# Substitutions in a minibinder against a yeast ubiquitin-like protein

The binder covers a surface that runs from a largely hydrophobic β-sheet face, along an arginine-rich stretch, to loops that expose both nonpolar side chains and backbone. This surface belongs to a ubiquitin-like domain-containing protein from Saccharomycetales, and the 79-residue minibinder lays two helices across it. All structures here are predictions, and every change in binding is computed from them rather than measured.

Target: MHFNVKTVDGKLFALAANGTDSIRGVKQSITESSHIPVAMQRLVYGGAVLEDTSSVEECEITDGAIVNLVLRLRGGGPAKKRCSFKSCSSTPLRIVGDCSFCDGHFCAKHRLLEEHKCTGLQDCKQQLHERNALKLQQEQTVASKV

Starting binder: SNNRRIIEEDIDEIEENYYEFKEIVKKGLMSPRELMMLIIMQLQHIQFLYPLMSKKQKRRALRLRDKLQELFEILERMQ

Modelled complex:
Amino acid sequence: MHFNVKTVDGKLFALAANGTDSIRGVKQSITESSHIPVAMQRLVYGGAVLEDTSSVEECEITDGAIVNLVLRLRGGGPAKKRCSFKSCSSTPLRIVGDCSFCDGHFCAKHRLLEEHKCTGLQDCKQQLHERNALKLQQEQTVASKV
Amino acid sequence: SNNRRIIEEDIDEIEENYYEFKEIVKKGLMSPRELMMLIIMQLQHIQFLYPLMSKKQKRRALRLRDKLQELFEILERMQ
Repeated sequence: MHFNVKTVDGKLFALAANGTDSIRGVKQSITESSHIPVAMQRLVYGGAVLEDTSSVEECEITDGAIVNLVLRLRGGGPAKKRCSFKSCSSTPLRIVGDCSFCDGHFCAKHRLLEEHKCTGLQDCKQQLHERNALKLQQEQTVASKV
Repeated sequence: SNNRRIIEEDIDEIEENYYEFKEIVKKGLMSPRELMMLIIMQLQHIQFLYPLMSKKQKRRALRLRDKLQELFEILERMQ
């Protein structure tokens, strides 16, 4: 069968599915076409939020149906971790608390790189220093000075 | 039902996000334009789930919608 997924911006796209396919499988198909992680996806149809373990048939999705896709800003998960800064017991910020340089999880007090003494910041500074040194060598070769 | 429990999780999550948005504004951790987009996502989430909510959940969601809308308007003025 074929049904449509309607995104929050009103766009529709079609999916092919069997009645025995799981909603998790449907979400995985959506991820493949949209790059939206499964964890961010809520599917709503027929007055219900669709559960991952349910089948398309169990959700009563029919051919040509419109299933609404609603995005969670952050997917559900295990209990919150503590702030990654040494000796900190505060709860990490959920949206902006993750550091992409060191992968730590930080509270509002330690969210900024300098505040948590980011180990990844040192690596980034080292990489930038090496890139700048290479650029200066290239410029010196071109300029050829006495 | 599972429907009501799932919706309660999402309302809890949106509320937690709201308080983090306030912290982001207070400390300047994100551009106002980017944060306004995240607020819109939360309002859309409330809107789509609203018909499925219990009476208690609807009251909570409307208060949260009002808080999110107020923060959005503050950010608009900062532009």

Each trial modifies the template, meaning the best design so far, and is compared with it.

## Trial 1: N3Q and F48L

With N3Q and F48L, computed binding goes up. In helix 1, Gln3 keeps asparagine's hydrogen bond to the target's Val49 backbone and adds packing against Ala48 and Val49. In helix 2, Leu48 touches target Val44, Asn68 and Val70, where phenylalanine meets only Val70. Either substitution could account for the gain, and both enter the template.

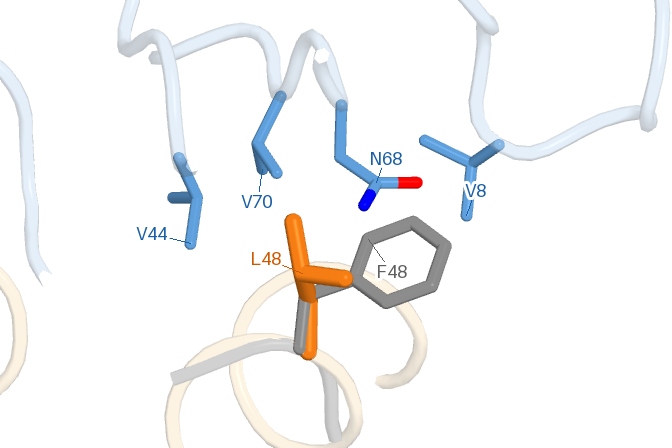
F48L beside target Val44, Asn68 and Val70, with the old side chain gray, the new one orange and target residues blue. Dashes in these pictures mark polar contacts in a single prediction; the description keeps to bonds found in a majority of the models.

## Trial 2: E16D and L48Y

E16D with L48Y is predicted to destabilize the complex. Glu16 forms salt bridges with target Arg74, Lys80 and Arg94, while the shorter aspartate only grazes Arg94. Tyr48 trades target Val44 and Asn68 for packing and a backbone hydrogen bond at Val8. Both may contribute, and neither is kept.

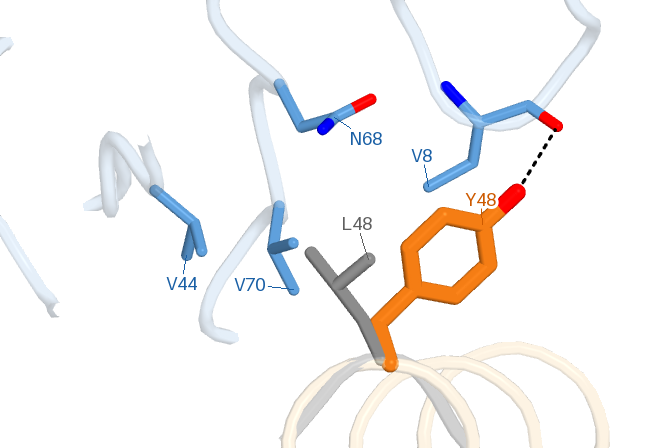
L48Y among target Val8, Val44, Asn68 and Val70.

## Trial 3: E16V and E23H

E16V and E23H together lower computed binding. Val16 rests against target Arg94 but cannot form salt bridges, and His23 makes less of the contact Glu23 has with target Ala108. Lost charge pairing is a plausible cause, and the template stands.

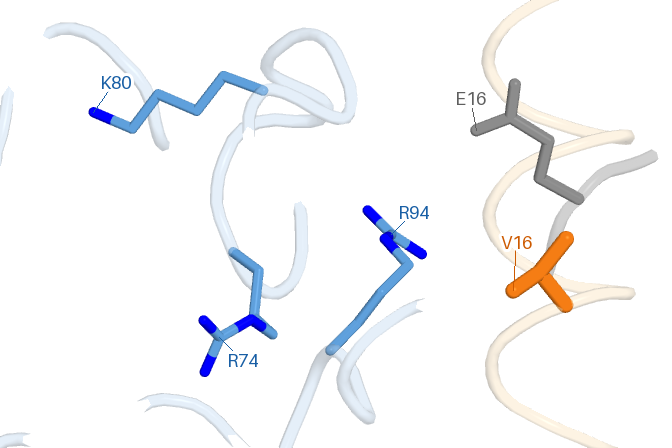
E16V with target Arg74, Lys80 and Arg94.

## Trial 4: K27N and H45K

Combining K27N and H45K is predicted to destabilize the complex severely. In the template, Lys27 engages target Ala108, Leu112 and Glu115, while His45 lies against target Val70 and Arg72. The variant cannot be placed reliably, so repulsion between the new lysine and Arg72 is only a conjecture.

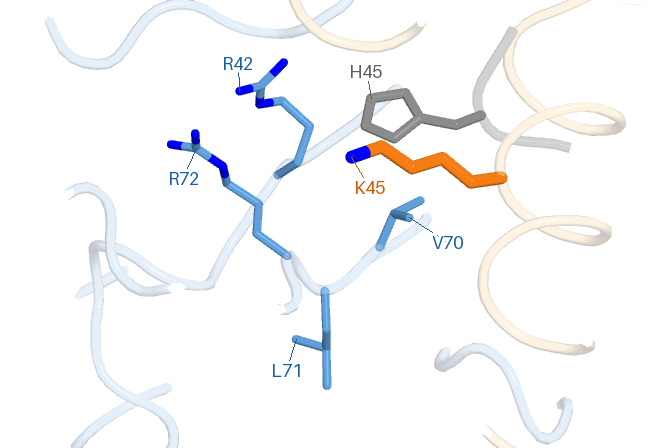
H45K with target Arg42, Val70, Leu71 and Arg72.

## Trial 5: I24F and H45V

With I24F and H45V, computed binding drops sharply. The substitutions put a bulky ring where Ile24 meets target Val96 and shorten the side chain facing target Val70 and Arg72. The modelled arrangement is too uncertain to show which matters.

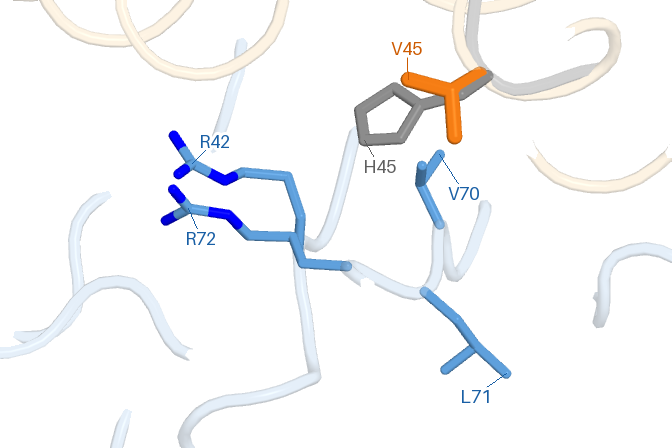
H45V with target Arg42, Val70, Leu71 and Arg72.

## Trial 6: E9I and E20R

E9I plus E20R brings a large predicted destabilization. The template's Glu9 pairs with target Arg42 and Arg72, and its Glu20 hydrogen-bonds to the backbone of target Arg94, Ile95 and Val96. No dependable structure emerges, but removing two acids opposite a basic surface is probably costly.

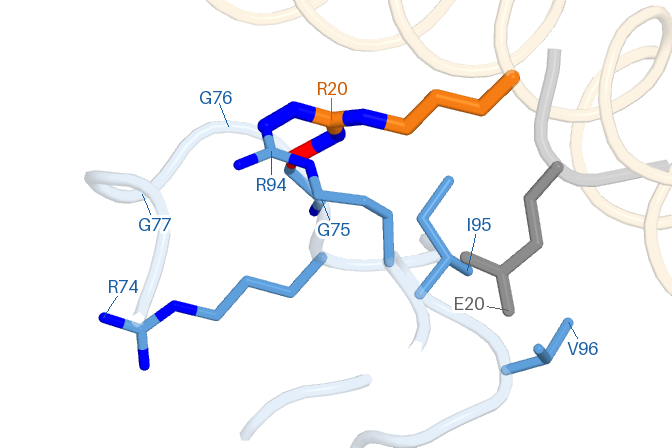
E20R with target Arg74, Arg94, Ile95 and Val96.

## Trial 7: I7V and K27H

I7V and K27H leave computed binding about level. Val7 gives up a marginal contact with target Val49. His27 packs against target Ala108, without lysine's hydrogen bond there or its salt bridge to Glu115, which suggests those polar links are dispensable. The template is unchanged.

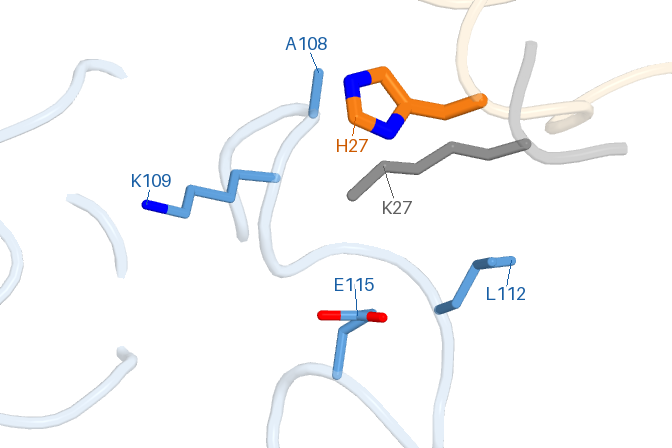
K27H near target Ala108, Lys109, Leu112 and Glu115.

## Trial 8: K27F and L48V

The pair K27F and L48V is predicted to stabilize the complex. Phe27 replaces lysine's polar links with packing against target Ala108 and Lys109, while Val48 still reaches target Val44 and Val70. The ring may suit the nonpolar parts of that loop, though its effect is not isolated. Both substitutions carry forward.

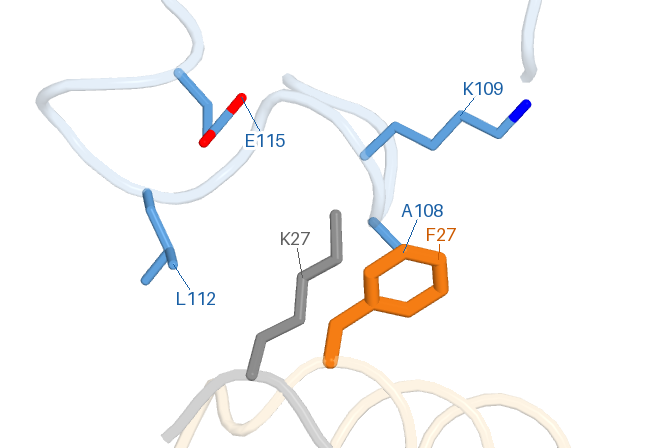
K27F near target Ala108, Lys109, Leu112 and Glu115.

## Trial 9: L49Y

L49Y makes no appreciable difference to computed binding. Tyrosine settles against target Val44 and Val49, which leucine only brushes. Losses elsewhere, including the salt bridge from binder Glu9 to target Arg42, may offset that packing. The template keeps leucine.

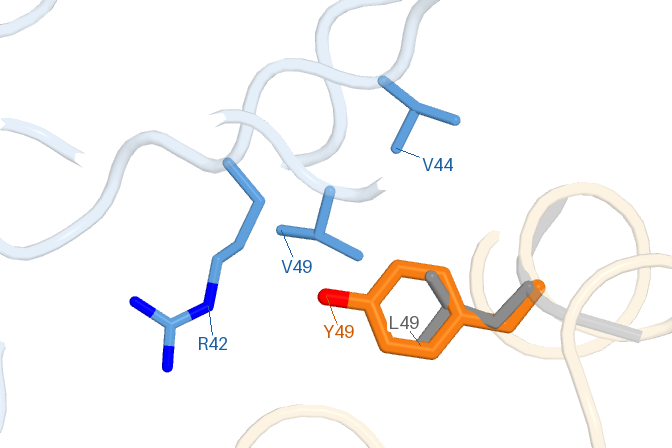
L49Y beside target Arg42, Val44 and Val49.

## Trial 10: Q44W

With Q44W, computed binding rises. Glutamine touches only target Val8, whereas tryptophan spreads over Lys6, Thr7, Val8, Asn68 and Val70 and hydrogen-bonds to the Leu69 backbone. The indole probably suits this sheet because it combines a broad face with a hydrogen-bond donor. This gain belongs to a single substitution, and Trp44 joins the template.

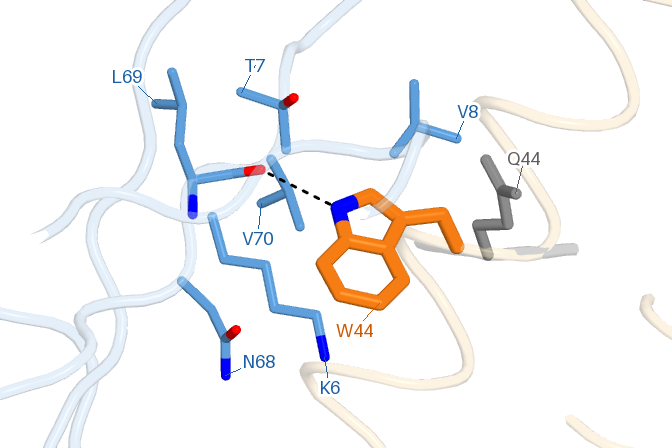
Q44W with target Lys6, Thr7, Val8, Asn68, Leu69 and Val70.

## Trial 11: L29E and H45R

L29E and H45R are predicted to destabilize the complex greatly. In the binder's loop, Leu29 contacts target Ala108, Arg111 and Leu112, and glutamate exchanges that packing for a salt bridge to Arg111. Arg45 loses histidine's hydrogen bond to the target's Leu71 backbone and brings positive charge close to Arg72. The new salt bridge apparently cannot cover these costs.

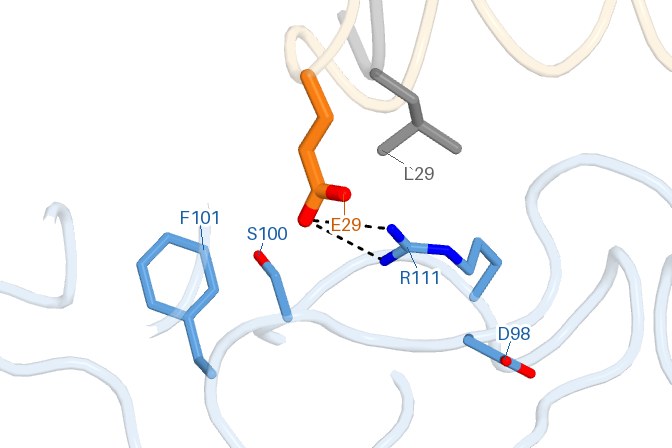
L29E, with the old binder overlaid on the new pose, alongside target Asp98, Ser100, Phe101 and Arg111.

## Trial 12: Q3R and E20I

After Q3R and E20I, computed binding falls steeply. Arg3 leaves target Ala48 and Val49 for a hydrogen bond to the Gly47 backbone. Ile20 only skims the target's Leu93 to Val96 loop, and its side chain cannot accept the backbone hydrogen bonds that glutamate does, probably a major part of the loss.

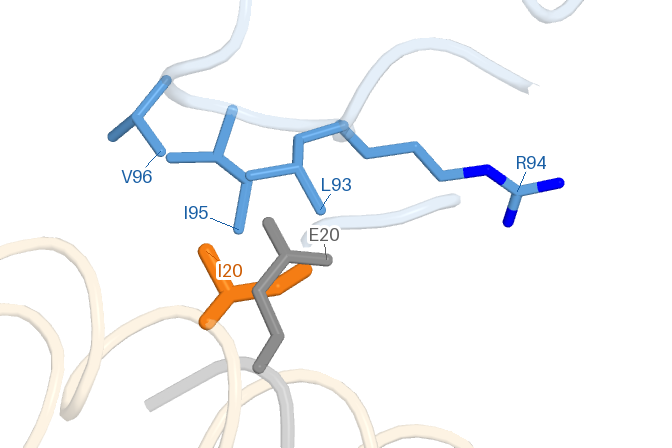
E20I with target Leu93, Arg94, Ile95 and Val96.

## Trial 13: D10Y and E20D

D10Y with E20D sends computed binding far down. Tyr10 hydrogen-bonds to target Arg42 and packs against it and Val49, but forfeits aspartate's salt bridge. Asp20 retains the charge, yet loses the bond to the target's Val96 backbone and the packing against Ile95. Charge at one site and reach at the other may both count.

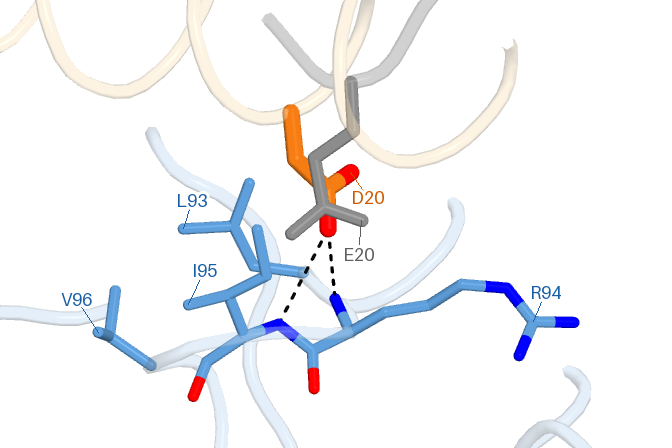
E20D with target Leu93, Arg94, Ile95 and Val96.

## Trial 14: E20M and L29E

Together, E20M and L29E are predicted to destabilize the complex. Met20 touches target Ile95 but makes none of glutamate's hydrogen bonds, and Glu29 scarcely reaches target Arg111 and Leu112, where leucine packs. Their separate costs are unresolved.

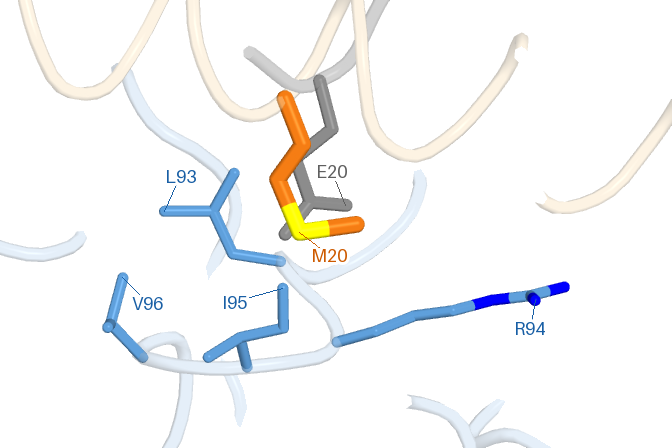
E20M with target Leu93, Arg94, Ile95 and Val96.

## Trial 15: V48R

V48R alone causes a large fall in computed binding. Valine sits against target Val44, Asn68 and Val70, whereas arginine finds no lasting partner, and binder Gln3, Ile6 and Trp44 also shed contacts. A long, charged side chain seems to fit this mostly nonpolar patch poorly.

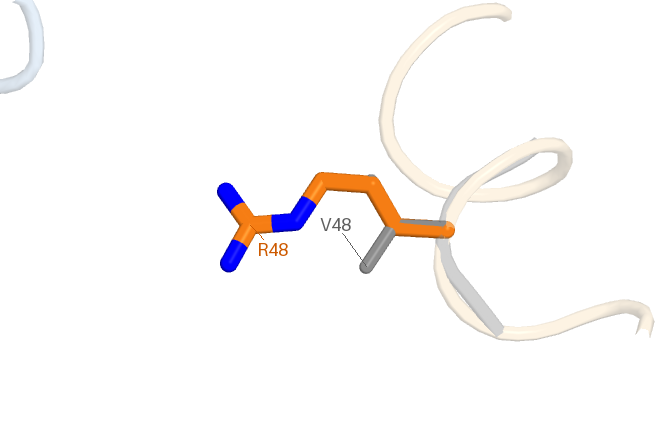
V48R, with the old binder overlaid on the new pose and no target residue near enough to draw.

## Trial 16: E20D and F21S

With E20D and F21S, computed binding goes down. Of glutamate's bonds to the target backbone, Asp20 keeps only the one to Arg94. Ser21 loses most of phenylalanine's contact with target Leu73 and Ile95. Both shorter side chains probably loosen the hold on these loops.

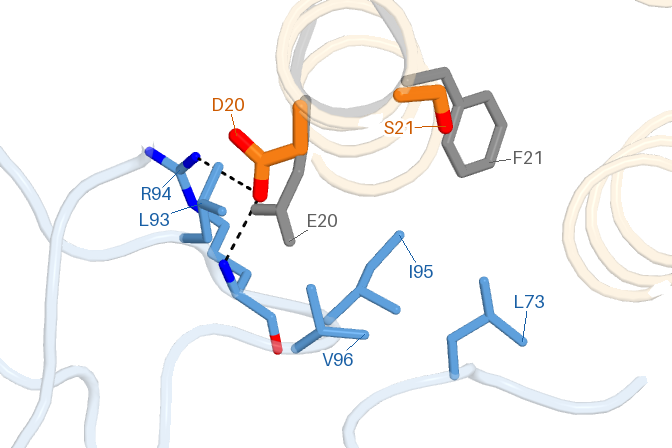
E20D and F21S with target Leu73, Leu93, Arg94, Ile95 and Val96.

## Trial 17: V48Q

V48Q is predicted to destabilize the complex. Glutamine gains a hydrogen bond to target Asn68 but leaves Val44, and binder Trp44 loses its contact with target Lys6 and its bond to Leu69. The longer, polar side chain may be unsettling its neighbour on the helix.

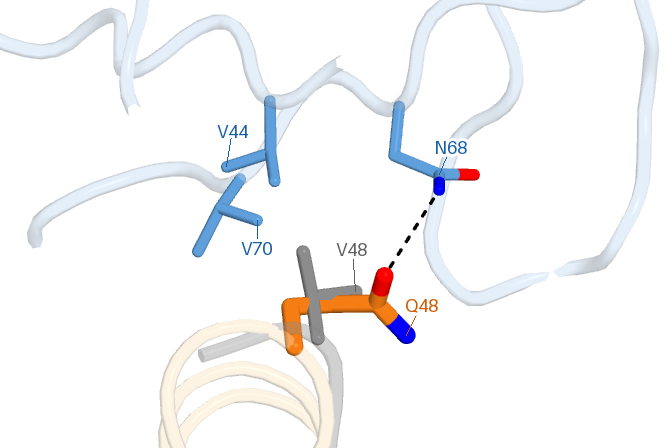
V48Q beside target Val44, Asn68 and Val70.

## The resulting design

The best design comes from trial 10 and carries N3Q, K27F, Q44W and F48V relative to the start. Its computed binding is far stronger than the starting binder's, and its interface is predicted with confidence.

Final binder: SNQRRIIEEDIDEIEENYYEFKEIVKFGLMSPRELMMLIIMQLWHIQVLYPLMSKKQKRRALRLRDKLQELFEILERMQ

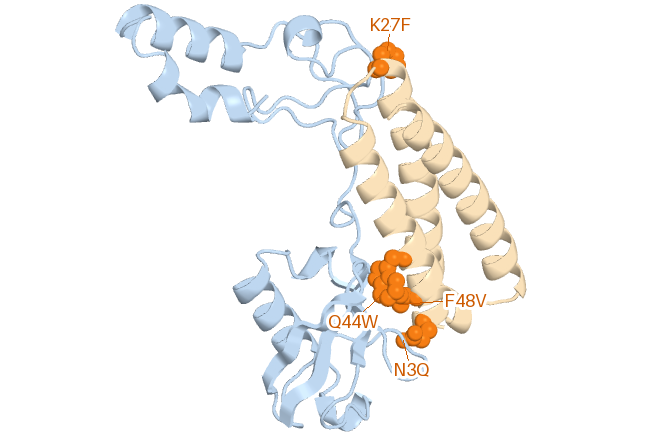
The final complex, with the target pale blue, the binder pale orange and side chains that differ from the start as orange spheres.

## What this target wants

Against the sheet, the predictions favor tryptophan at binder position 44 and a compact aliphatic residue at 48, the preferences best supported by single substitutions. Arginine and glutamine are the side chains to avoid at 48.

Evidence elsewhere comes from paired substitutions and is less certain. It favors Glu20, which has the length and hydrogen-bond acceptors to grip the target backbone from Arg94 to Val96, and His45 beside target Val70 and Leu71. Every variant replacing either has lower computed binding. Acids at binder positions 9, 10 and 16 complement the target's arginines, binder Phe21, Ile24, Phe27 and Leu29 cover its loops, and Gln3 meets target Val49.

The predictions argue against adding positive charge near target Arg72, stripping acids from the contact face of helix 1, or trading nonpolar packing for an isolated polar contact.